Shaping a nanobody against an HPt domain

An aspartate stood out on one helix of this target, a negative charge just one turn along from an exposed leucine. The target was an HPt domain-containing protein from a Syntrophobacteraceae bacterium, and the sequence used may be only one domain of it. The binder was a nanobody (VHH). Every structure and every effect on binding here is a model's prediction, presumably a reasonable guess, but never a measurement.

Target sequence: MERVEGDRELLRELLHLYFQEYPKLLAGISLAIDSRQADHVERLAHSLKSALLNLSAKPAADAAYHVERLGRDSKFQEAAASLTLLKKQLEVLHNAMVQHLKTSLP

Starting nanobody: QVQLVESGGGLVQPGGSLRLSCVASGFTEDDLLANWFRQAPGKEREFVAGVILVLGRTYYADSVKGRFTVSRDDAKNTVYLQMNSLKPEDTGVYYCKRDYLYTPEDLWGQGTQVTVSS

In silico complex, binder last:
Amino acid sequence: MERVEGDRELLRELLHLYFQEYPKLLAGISLAIDSRQADHVERLAHSLKSALLNLSAKPAADAAYHVERLGRDSKFQEAAASLTLLKKQLEVLHNAMVQHLKTSLP
Amino acid sequence: QVQLVESGGGLVQPGGSLRLSCVASGFTEDDLLANWFRQAPGKEREFVAGVILVLGRTYYADSVKGRFTVSRDDAKNTVYLQMNSLKPEDTGVYYCKRDYLYTPEDLWGQGTQVTVSS
Repeated sequence: MERVEGDRELLRELLHLYFQEYPKLLAGISLAIDSRQADHVERLAHSLKSALLNLSAKPAADAAYHVERLGRDSKFQEAAASLTLLKKQLEVLHNAMVQHLKTSLP
Repeated sequence: QVQLVESGGGLVQPGGSLRLSCVASGFTEDDLLANWFRQAPGKEREFVAGVILVLGRTYYADSVKGRFTVSRDDAKNTVYLQMNSLKPEDTGVYYCKRDYLYTPEDLWGQGTQVTVSS
């Protein structure tokens, strides 16, 4: 691996920030769907997609994009179903990241 | 298993007030969102009010803004809906919906009846 010690610490800090922020984004998306705020669904799902792309989590990012598009089109019932699938992917991703941090510690 | 129980409904006159409660049973450490919905006879459930619990951000349907307030008591694992200046149009069954981190399905209570009539 070409990374220096600073790169490992930077990744750890980025994961910590993500762990603090994504539950807030997820809750916001769910509220926006329930309250039929199409532009909020689109904007919040876009933000989650961007965070996931920064972590190279493409399958989860694609799921977030699907929610973003459904929100733009005001398809709230479909967005709710898509959100359920996204939650499952985010749980899998979360557990993988936690396990990675455990096994990479000195 | 987490279960939601709504209470506090009843019969009131126009202009009156009611306070609804939604109690979650079971362990609910990652409570993300609490929403209230209502359903009048012959109509679909409609959103009334909600709160993103970690942010304290609330949202209200236009028809209830300024009259209804959502609040929470974390020690009792309870979310409230304070309903003031009640109108006949507020009549219906009120449902609590909770969203938890990684819970795949929506969690709903059984509902509590609110009737506003002279």

Residues are numbered sequentially along each chain, without any antibody numbering scheme. That aspartate was the target's Asp34. In the starting model it formed a salt bridge with the nanobody's Lys97 and a hydrogen bond with its Asn35, while framework residues Phe37 and Phe47 rested against it. The nanobody's CDR1 and CDR2 lay along the same helix, from the target's Pro23 to its Leu31, and CDR3 reached over to a second helix carrying Lys87, Lys88 and His94.

A script chose the mutations, all in the nanobody. Each mutant was built from the best design so far, called the template, and compared with it.

1. L33V, in CDR1, was predicted to boost binding greatly. The nanobody's Leu33 had leaned on the target's Ser30 and Leu31. Valine kept the contact with Leu31 but sat against Ala27 instead of Ser30, and the neighbouring nanobody residue, Leu32, gained a contact with the target's Leu26. Valine is hydrophobic like leucine but one carbon shorter, so it probably let the loop settle closer to the helix. This mutant became the template.

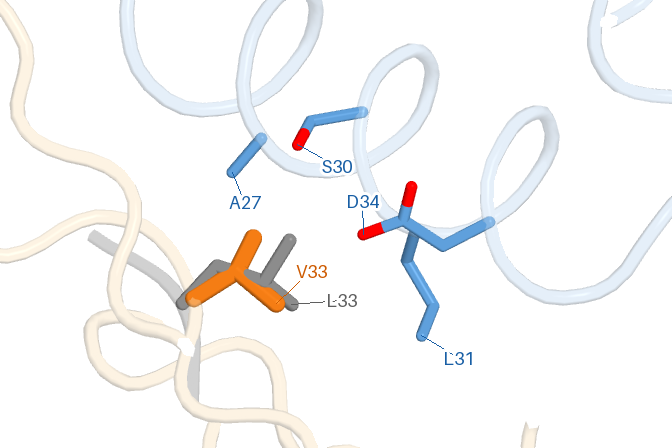
L33V beside the target's Ala27, Ser30, Leu31 and Asp34, with the old side chain in gray, the new one in orange and target residues in blue. Here and below, any dashes link polar atoms that lie close in one sampled model; the text counts only contacts that most of the models share.

2. Y100Q and E105D, both in CDR3, together made the nanobody more likely to bind, by the model. Gln100 kept the backbone hydrogen bond that Tyr100 had made to the target's Lys87, and neither glutamate nor aspartate at position 105 had a steady partner. Elsewhere, the nanobody's Tyr102 actually lost a hydrogen bond to the target's Tyr22. The contacts did not explain the gain, and neither mutation could be credited alone. Both were carried into the new template.

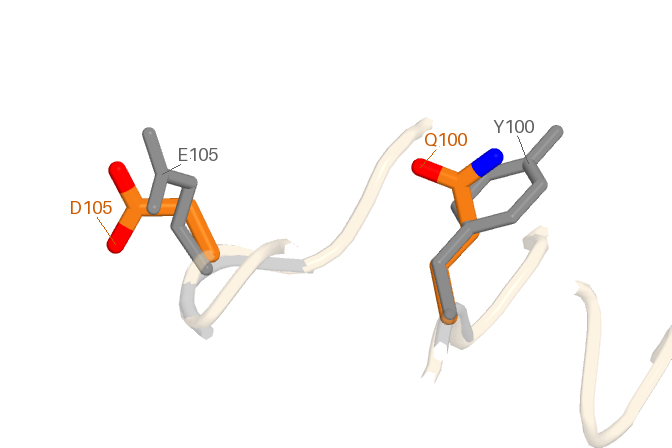
Y100Q and E105D, with no target residue close enough to be drawn.

3. D31L in CDR1, paired with Y102G in CDR3, was predicted to diminish binding severely. The model could no longer place the nanobody on the target with confidence. In the template, the nanobody's Asp31 had no lasting contact, whereas its Tyr102 lay against the target's Glu91. Glycine removes that whole ring and makes a loop more flexible, so Y102G was the likelier cause, though this pair could not separate the two. The template stayed as it was.

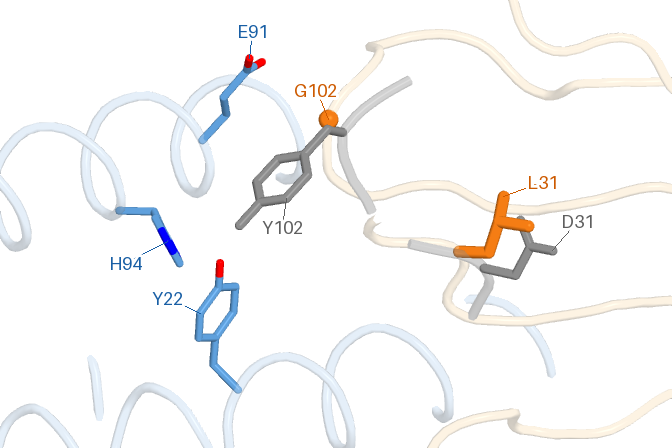
D31L and Y102G, with the target's Tyr22, Glu91 and His94.

4. With D30G and V33E in CDR1, the nanobody was far less likely to bind, by the model, and again no reliable binding pose emerged. Its Asp30 had made no steady contact, but Val33 had nestled against the target's Ala27 and Leu31. Glutamate there would push a longer, charged side chain onto a hydrophobic patch, close to the like charge of the target's Asp34. That was a plausible cause, although the glycine may have contributed. Neither mutation was kept.

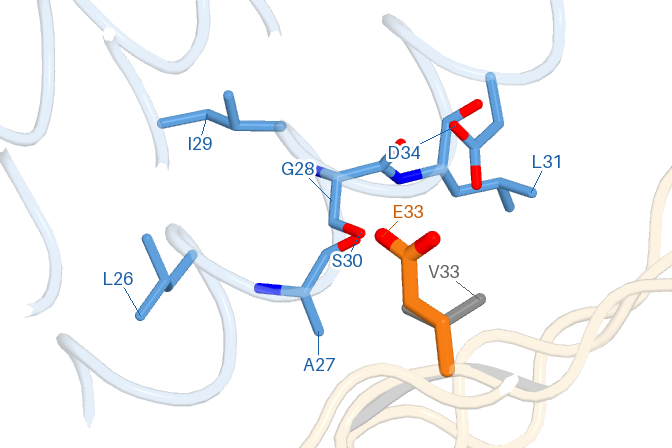
V33E, laid onto the template's pose, with the target's helix from Leu26 to Leu31 and its Asp34.

5. The CDR3 pair Y102R and T103Q was predicted to diminish binding. An arginine near the target's Glu91 might suggest a salt bridge, but Arg102 only grazed the residue that the tyrosine had rested on. Gln103 preserved the backbone hydrogen bond from Thr103 to the target's Lys87. The visible loss was therefore at position 102, hinting that a flat ring suited this spot better than a flexible positive charge, though T103Q could not be ruled out. The pair was dropped.

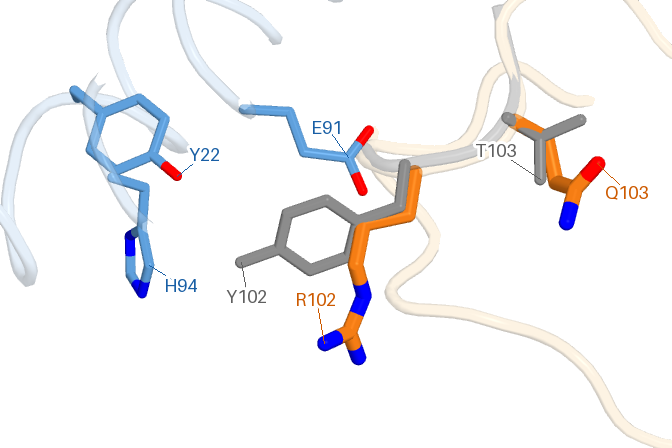
Y102R and T103Q, with the target's Tyr22, Glu91 and His94.

6. V54F in CDR2 and L101Y in CDR3 gave a mutant that was much less likely to bind, by the model. The nanobody's Val54 had just brushed the target's Lys24, and its Leu101 had sat against the target's Tyr22. With aromatic rings at both positions, the model found no pose it could trust. Either ring may have been too bulky for the space, and this mutant could not show which. The template was retained.

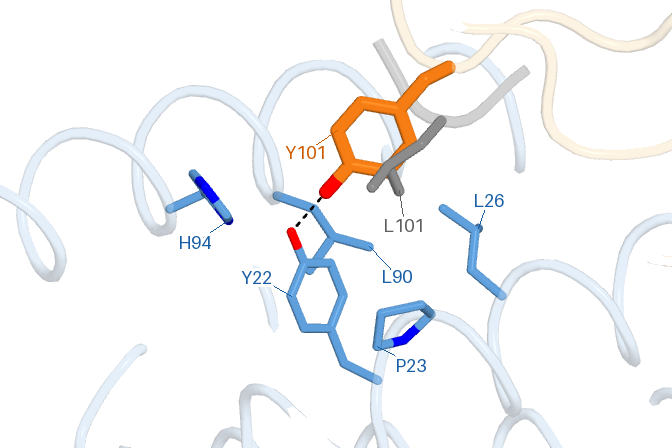
L101Y, with the target's Tyr22, Pro23, Leu26, Leu90 and His94.

7. Y102G on its own was predicted to diminish binding sharply. Where the tyrosine had pressed against the target's Glu91, glycine hardly reached it. This isolated one half of mutant 3 and showed that removing the side chain was enough for a large predicted loss, without D31L. The ring presumably supplied surface against the second helix and may also have steadied CDR3. Tyr102 stayed in the template.

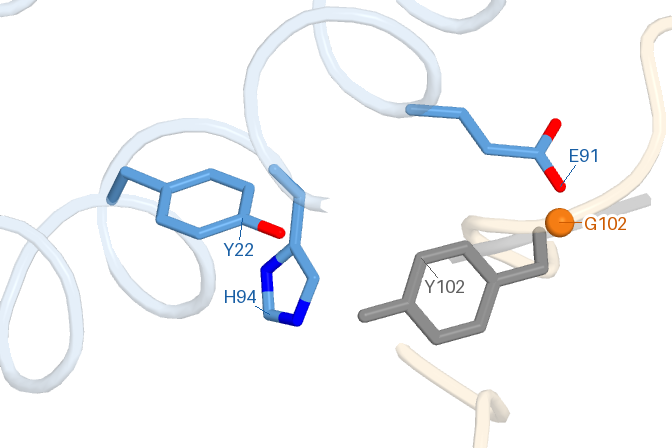
Y102G, with the target's Tyr22, Glu91 and His94.

8. V54I in CDR2, together with Y102F in CDR3, was predicted to boost binding. Valine had only skimmed the target's Lys24, but the slightly longer isoleucine rested on both Pro23 and Lys24. A proline ring and the stem of a lysine both offer nonpolar surface for such a side chain. Phe102 held on to the target's Glu91 and also met His94, suggesting that the tyrosine's hydroxyl was dispensable. Both positions gained contact, so the credit could not be divided, and both mutations entered the template.

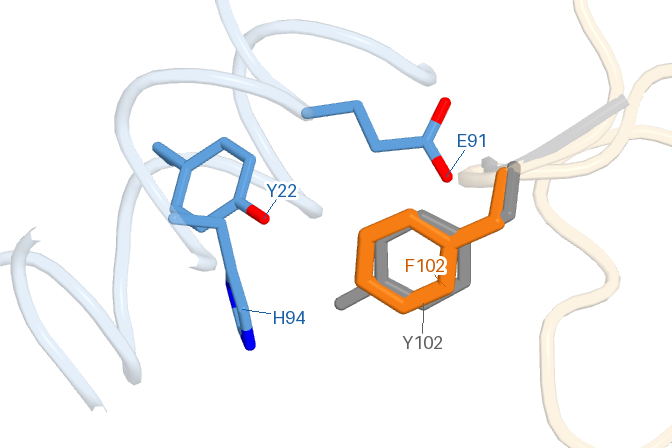
Y102F, with the target's Tyr22, Glu91 and His94.

9. Combining L53F in CDR2 with Q100Y in CDR3 left the nanobody less likely to bind, by the model. Position 53 had no steady contact as either leucine or phenylalanine. Position 100, returned to its original tyrosine, made the same backbone hydrogen bond to the target's Lys87. The contacts offered no explanation, but the result fitted mutant 2, where the design with glutamine had also fared better. The template was unchanged.

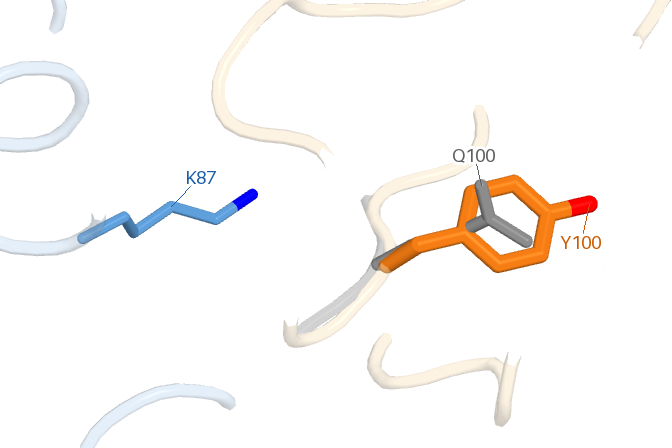
Q100Y, with the target's Lys87.

10. T103R, in CDR3, was predicted to leave binding about the same. Arginine made the backbone hydrogen bond to the target's Lys87 just as threonine had. A bond made through the main chain can survive a very different side chain, which probably explained the tolerance. The template kept Thr103.

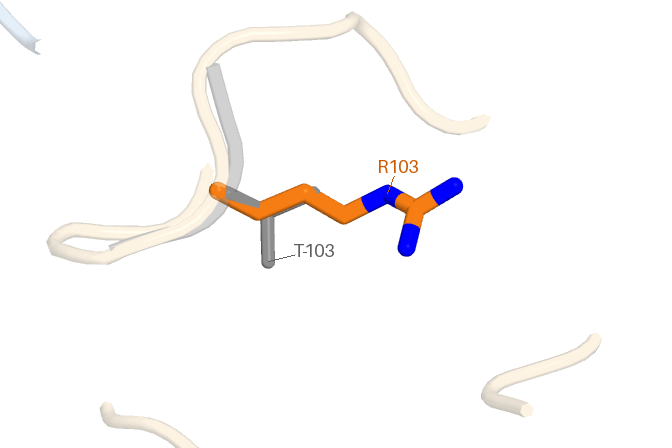
T103R, with no target residue close enough to be drawn.

11. L53F alone left the nanobody about as likely to bind as before, by the model. Neither side chain at this CDR2 position engaged the target consistently. Since this mutation was neutral by itself, the loss in mutant 9 pointed toward Q100Y. Leu53 was retained.

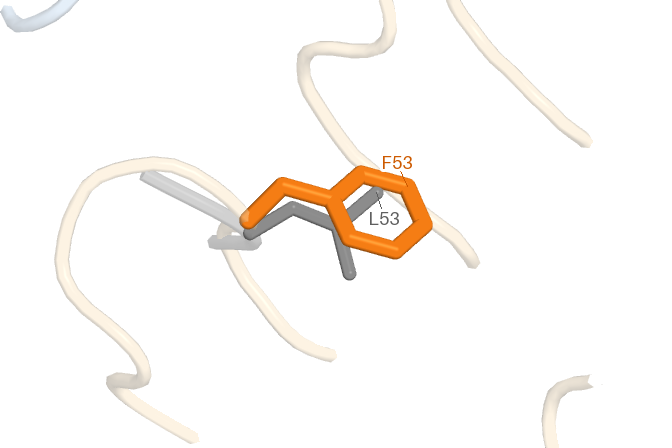
L53F, with no target residue close enough to be drawn.

12. D31G in CDR1, along with Q100Y in CDR3, was predicted to diminish binding. The nanobody's position 31 had no regular partner before or after, and the backbone hydrogen bond from position 100 to the target's Lys87 persisted. Tyr100 had now appeared in two mutants that fell short of the template. It may have affected the shape of CDR3, but the contacts did not reveal a cause. Neither mutation was adopted.

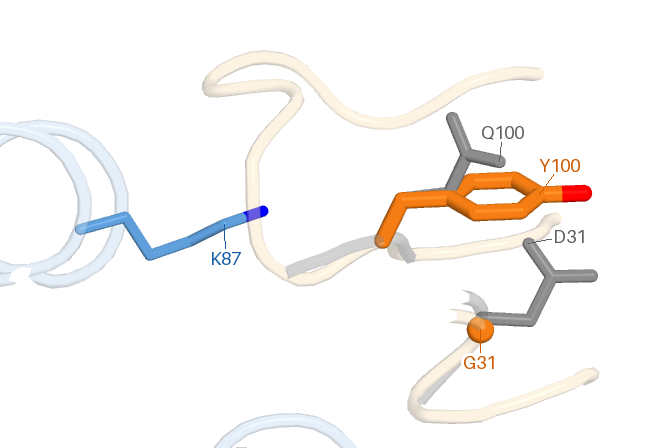
D31G and Q100Y, with the target's Lys87.

13. By the model, Y59R in CDR2 made binding far less likely. Tyr59 had lain against the target's Ser35 and Gln37, where the helix gives way to a loop. Arginine kept those contacts, reached the target's Leu31 and added a hydrogen bond to Gln37, so the contacts alone did not account for the loss. Perhaps a charge beside that leucine was costly, or the rigid ring fitted better than a flexible chain. Extra contacts did not mean a better design, and Tyr59 stayed.

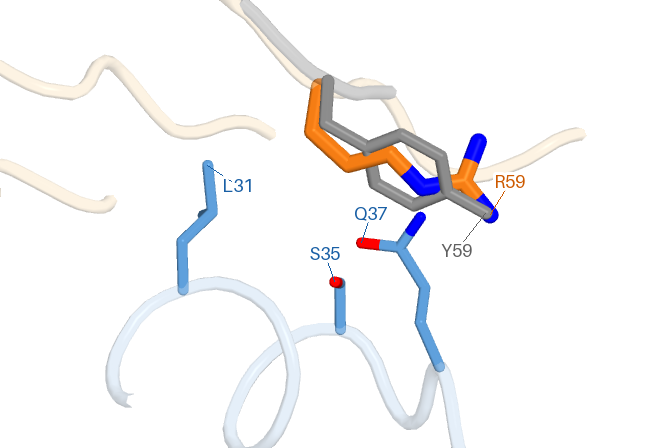
Y59R, with the target's Leu31, Ser35 and Gln37.

14. N35D, in CDR1, was predicted to diminish binding heavily. The nanobody's Asn35 had formed a hydrogen bond to the target's Asp34. Aspartate has nearly the same shape, but it replaced the amide's hydrogen bond donor with a negative charge right beside another. Repulsion in place of a hydrogen bond was the likely reason for the loss. The template kept its asparagine.

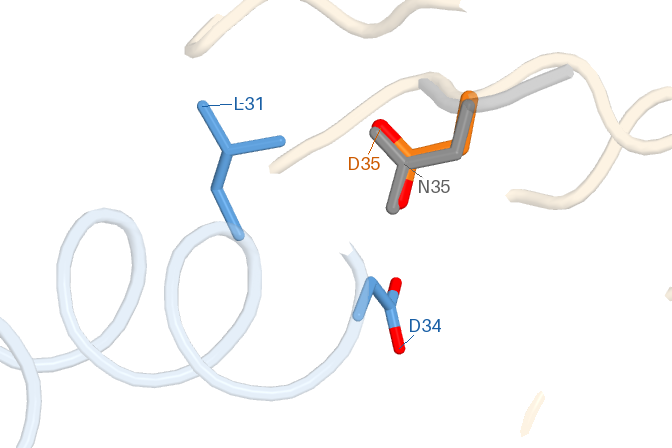
N35D, with the target's Leu31 and Asp34.

15. D31G in CDR1 plus T103R in CDR3 made no real difference to predicted binding. The nanobody's position 31 still had no steady contact, and Arg103 kept the backbone hydrogen bond to the target's Lys87. Its Val33 picked up a contact with the target's Ser30, to no evident benefit. Because D31G was tolerated here, Q100Y looked still more like the cause of the loss in mutant 12. The template stood.

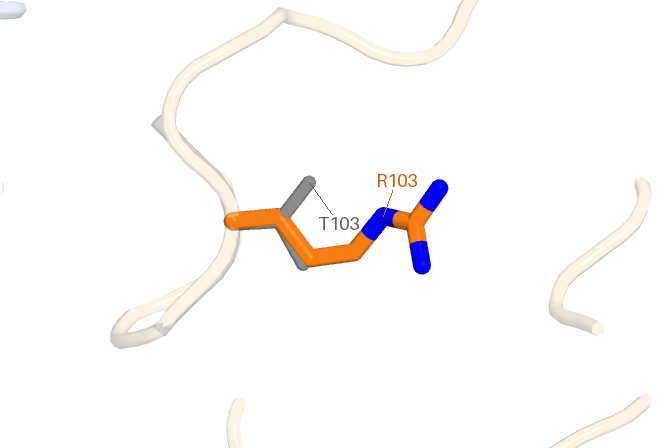
T103R, with no target residue close enough to be drawn.

16. V33Y, in CDR1, made the nanobody far less likely to bind, by the model. Valine had fitted against the target's Ala27 and Leu31, but with tyrosine the model could not settle on a convincing pose. The ring was probably too large for a spot where even leucine had done much worse than valine. Val33 was kept.

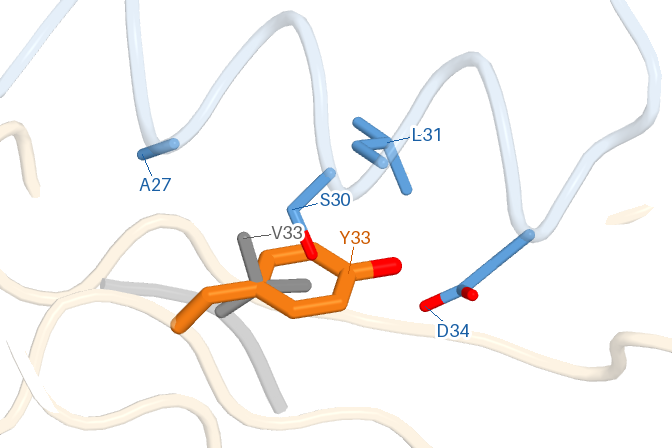
V33Y, with the target's Ala27, Ser30, Leu31 and Asp34.

The best design overall was mutant 8, which carried L33V, V54I, Y100Q, Y102F and E105D. It was far more likely to bind than the starting nanobody, by the model, and its interface was predicted with confidence.

Final nanobody: QVQLVESGGGLVQPGGSLRLSCVASGFTEDDLVANWFRQAPGKEREFVAGVILILGRTYYADSVKGRFTVSRDDAKNTVYLQMNSLKPEDTGVYYCKRDQLFTPDDLWGQGTQVTVSS

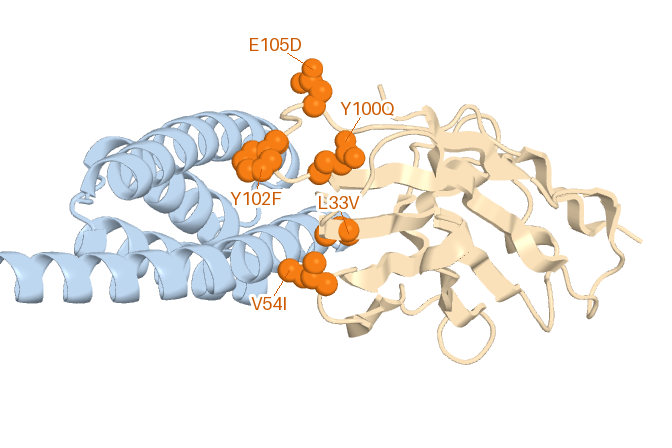
The whole final complex, with the target in pale blue, the nanobody in pale orange and the side chains that differ from the start as orange spheres.

Along the target's first contact helix, the predictions favored hydrophobic side chains of the right size. The clearest case was the nanobody's position 33, where a small valine suited the target's Ala27 and Leu31. In the final design, the nanobody's Leu32, Phe47, Ile52, Ile54 and Leu55 covered more of the stretch from Pro23 to Leu31, and its Leu101 met the target's Tyr22. For the target's Asp34, the predictions favored a neutral hydrogen bond donor, Asn35, with the nanobody's Lys97 supplying a salt bridge that no mutant tested.

At the edges of the site, the predictions favored aromatic rings: the nanobody's Tyr59 against the target's Ser35 and Gln37, and its Phe102 against Glu91 and His94. The target's Lys87 was held by a salt bridge from the nanobody's Asp99 and by backbone hydrogen bonds from positions 100 and 103. Glutamine appeared preferable to tyrosine at 100, while 103 tolerated arginine, and positions 31 and 53 also seemed to allow some freedom. What the predictions argued against was a bulky or, probably, acidic residue at the nanobody's position 33, a negative charge at 35, arginine at 59, and the loss of the ring at 102.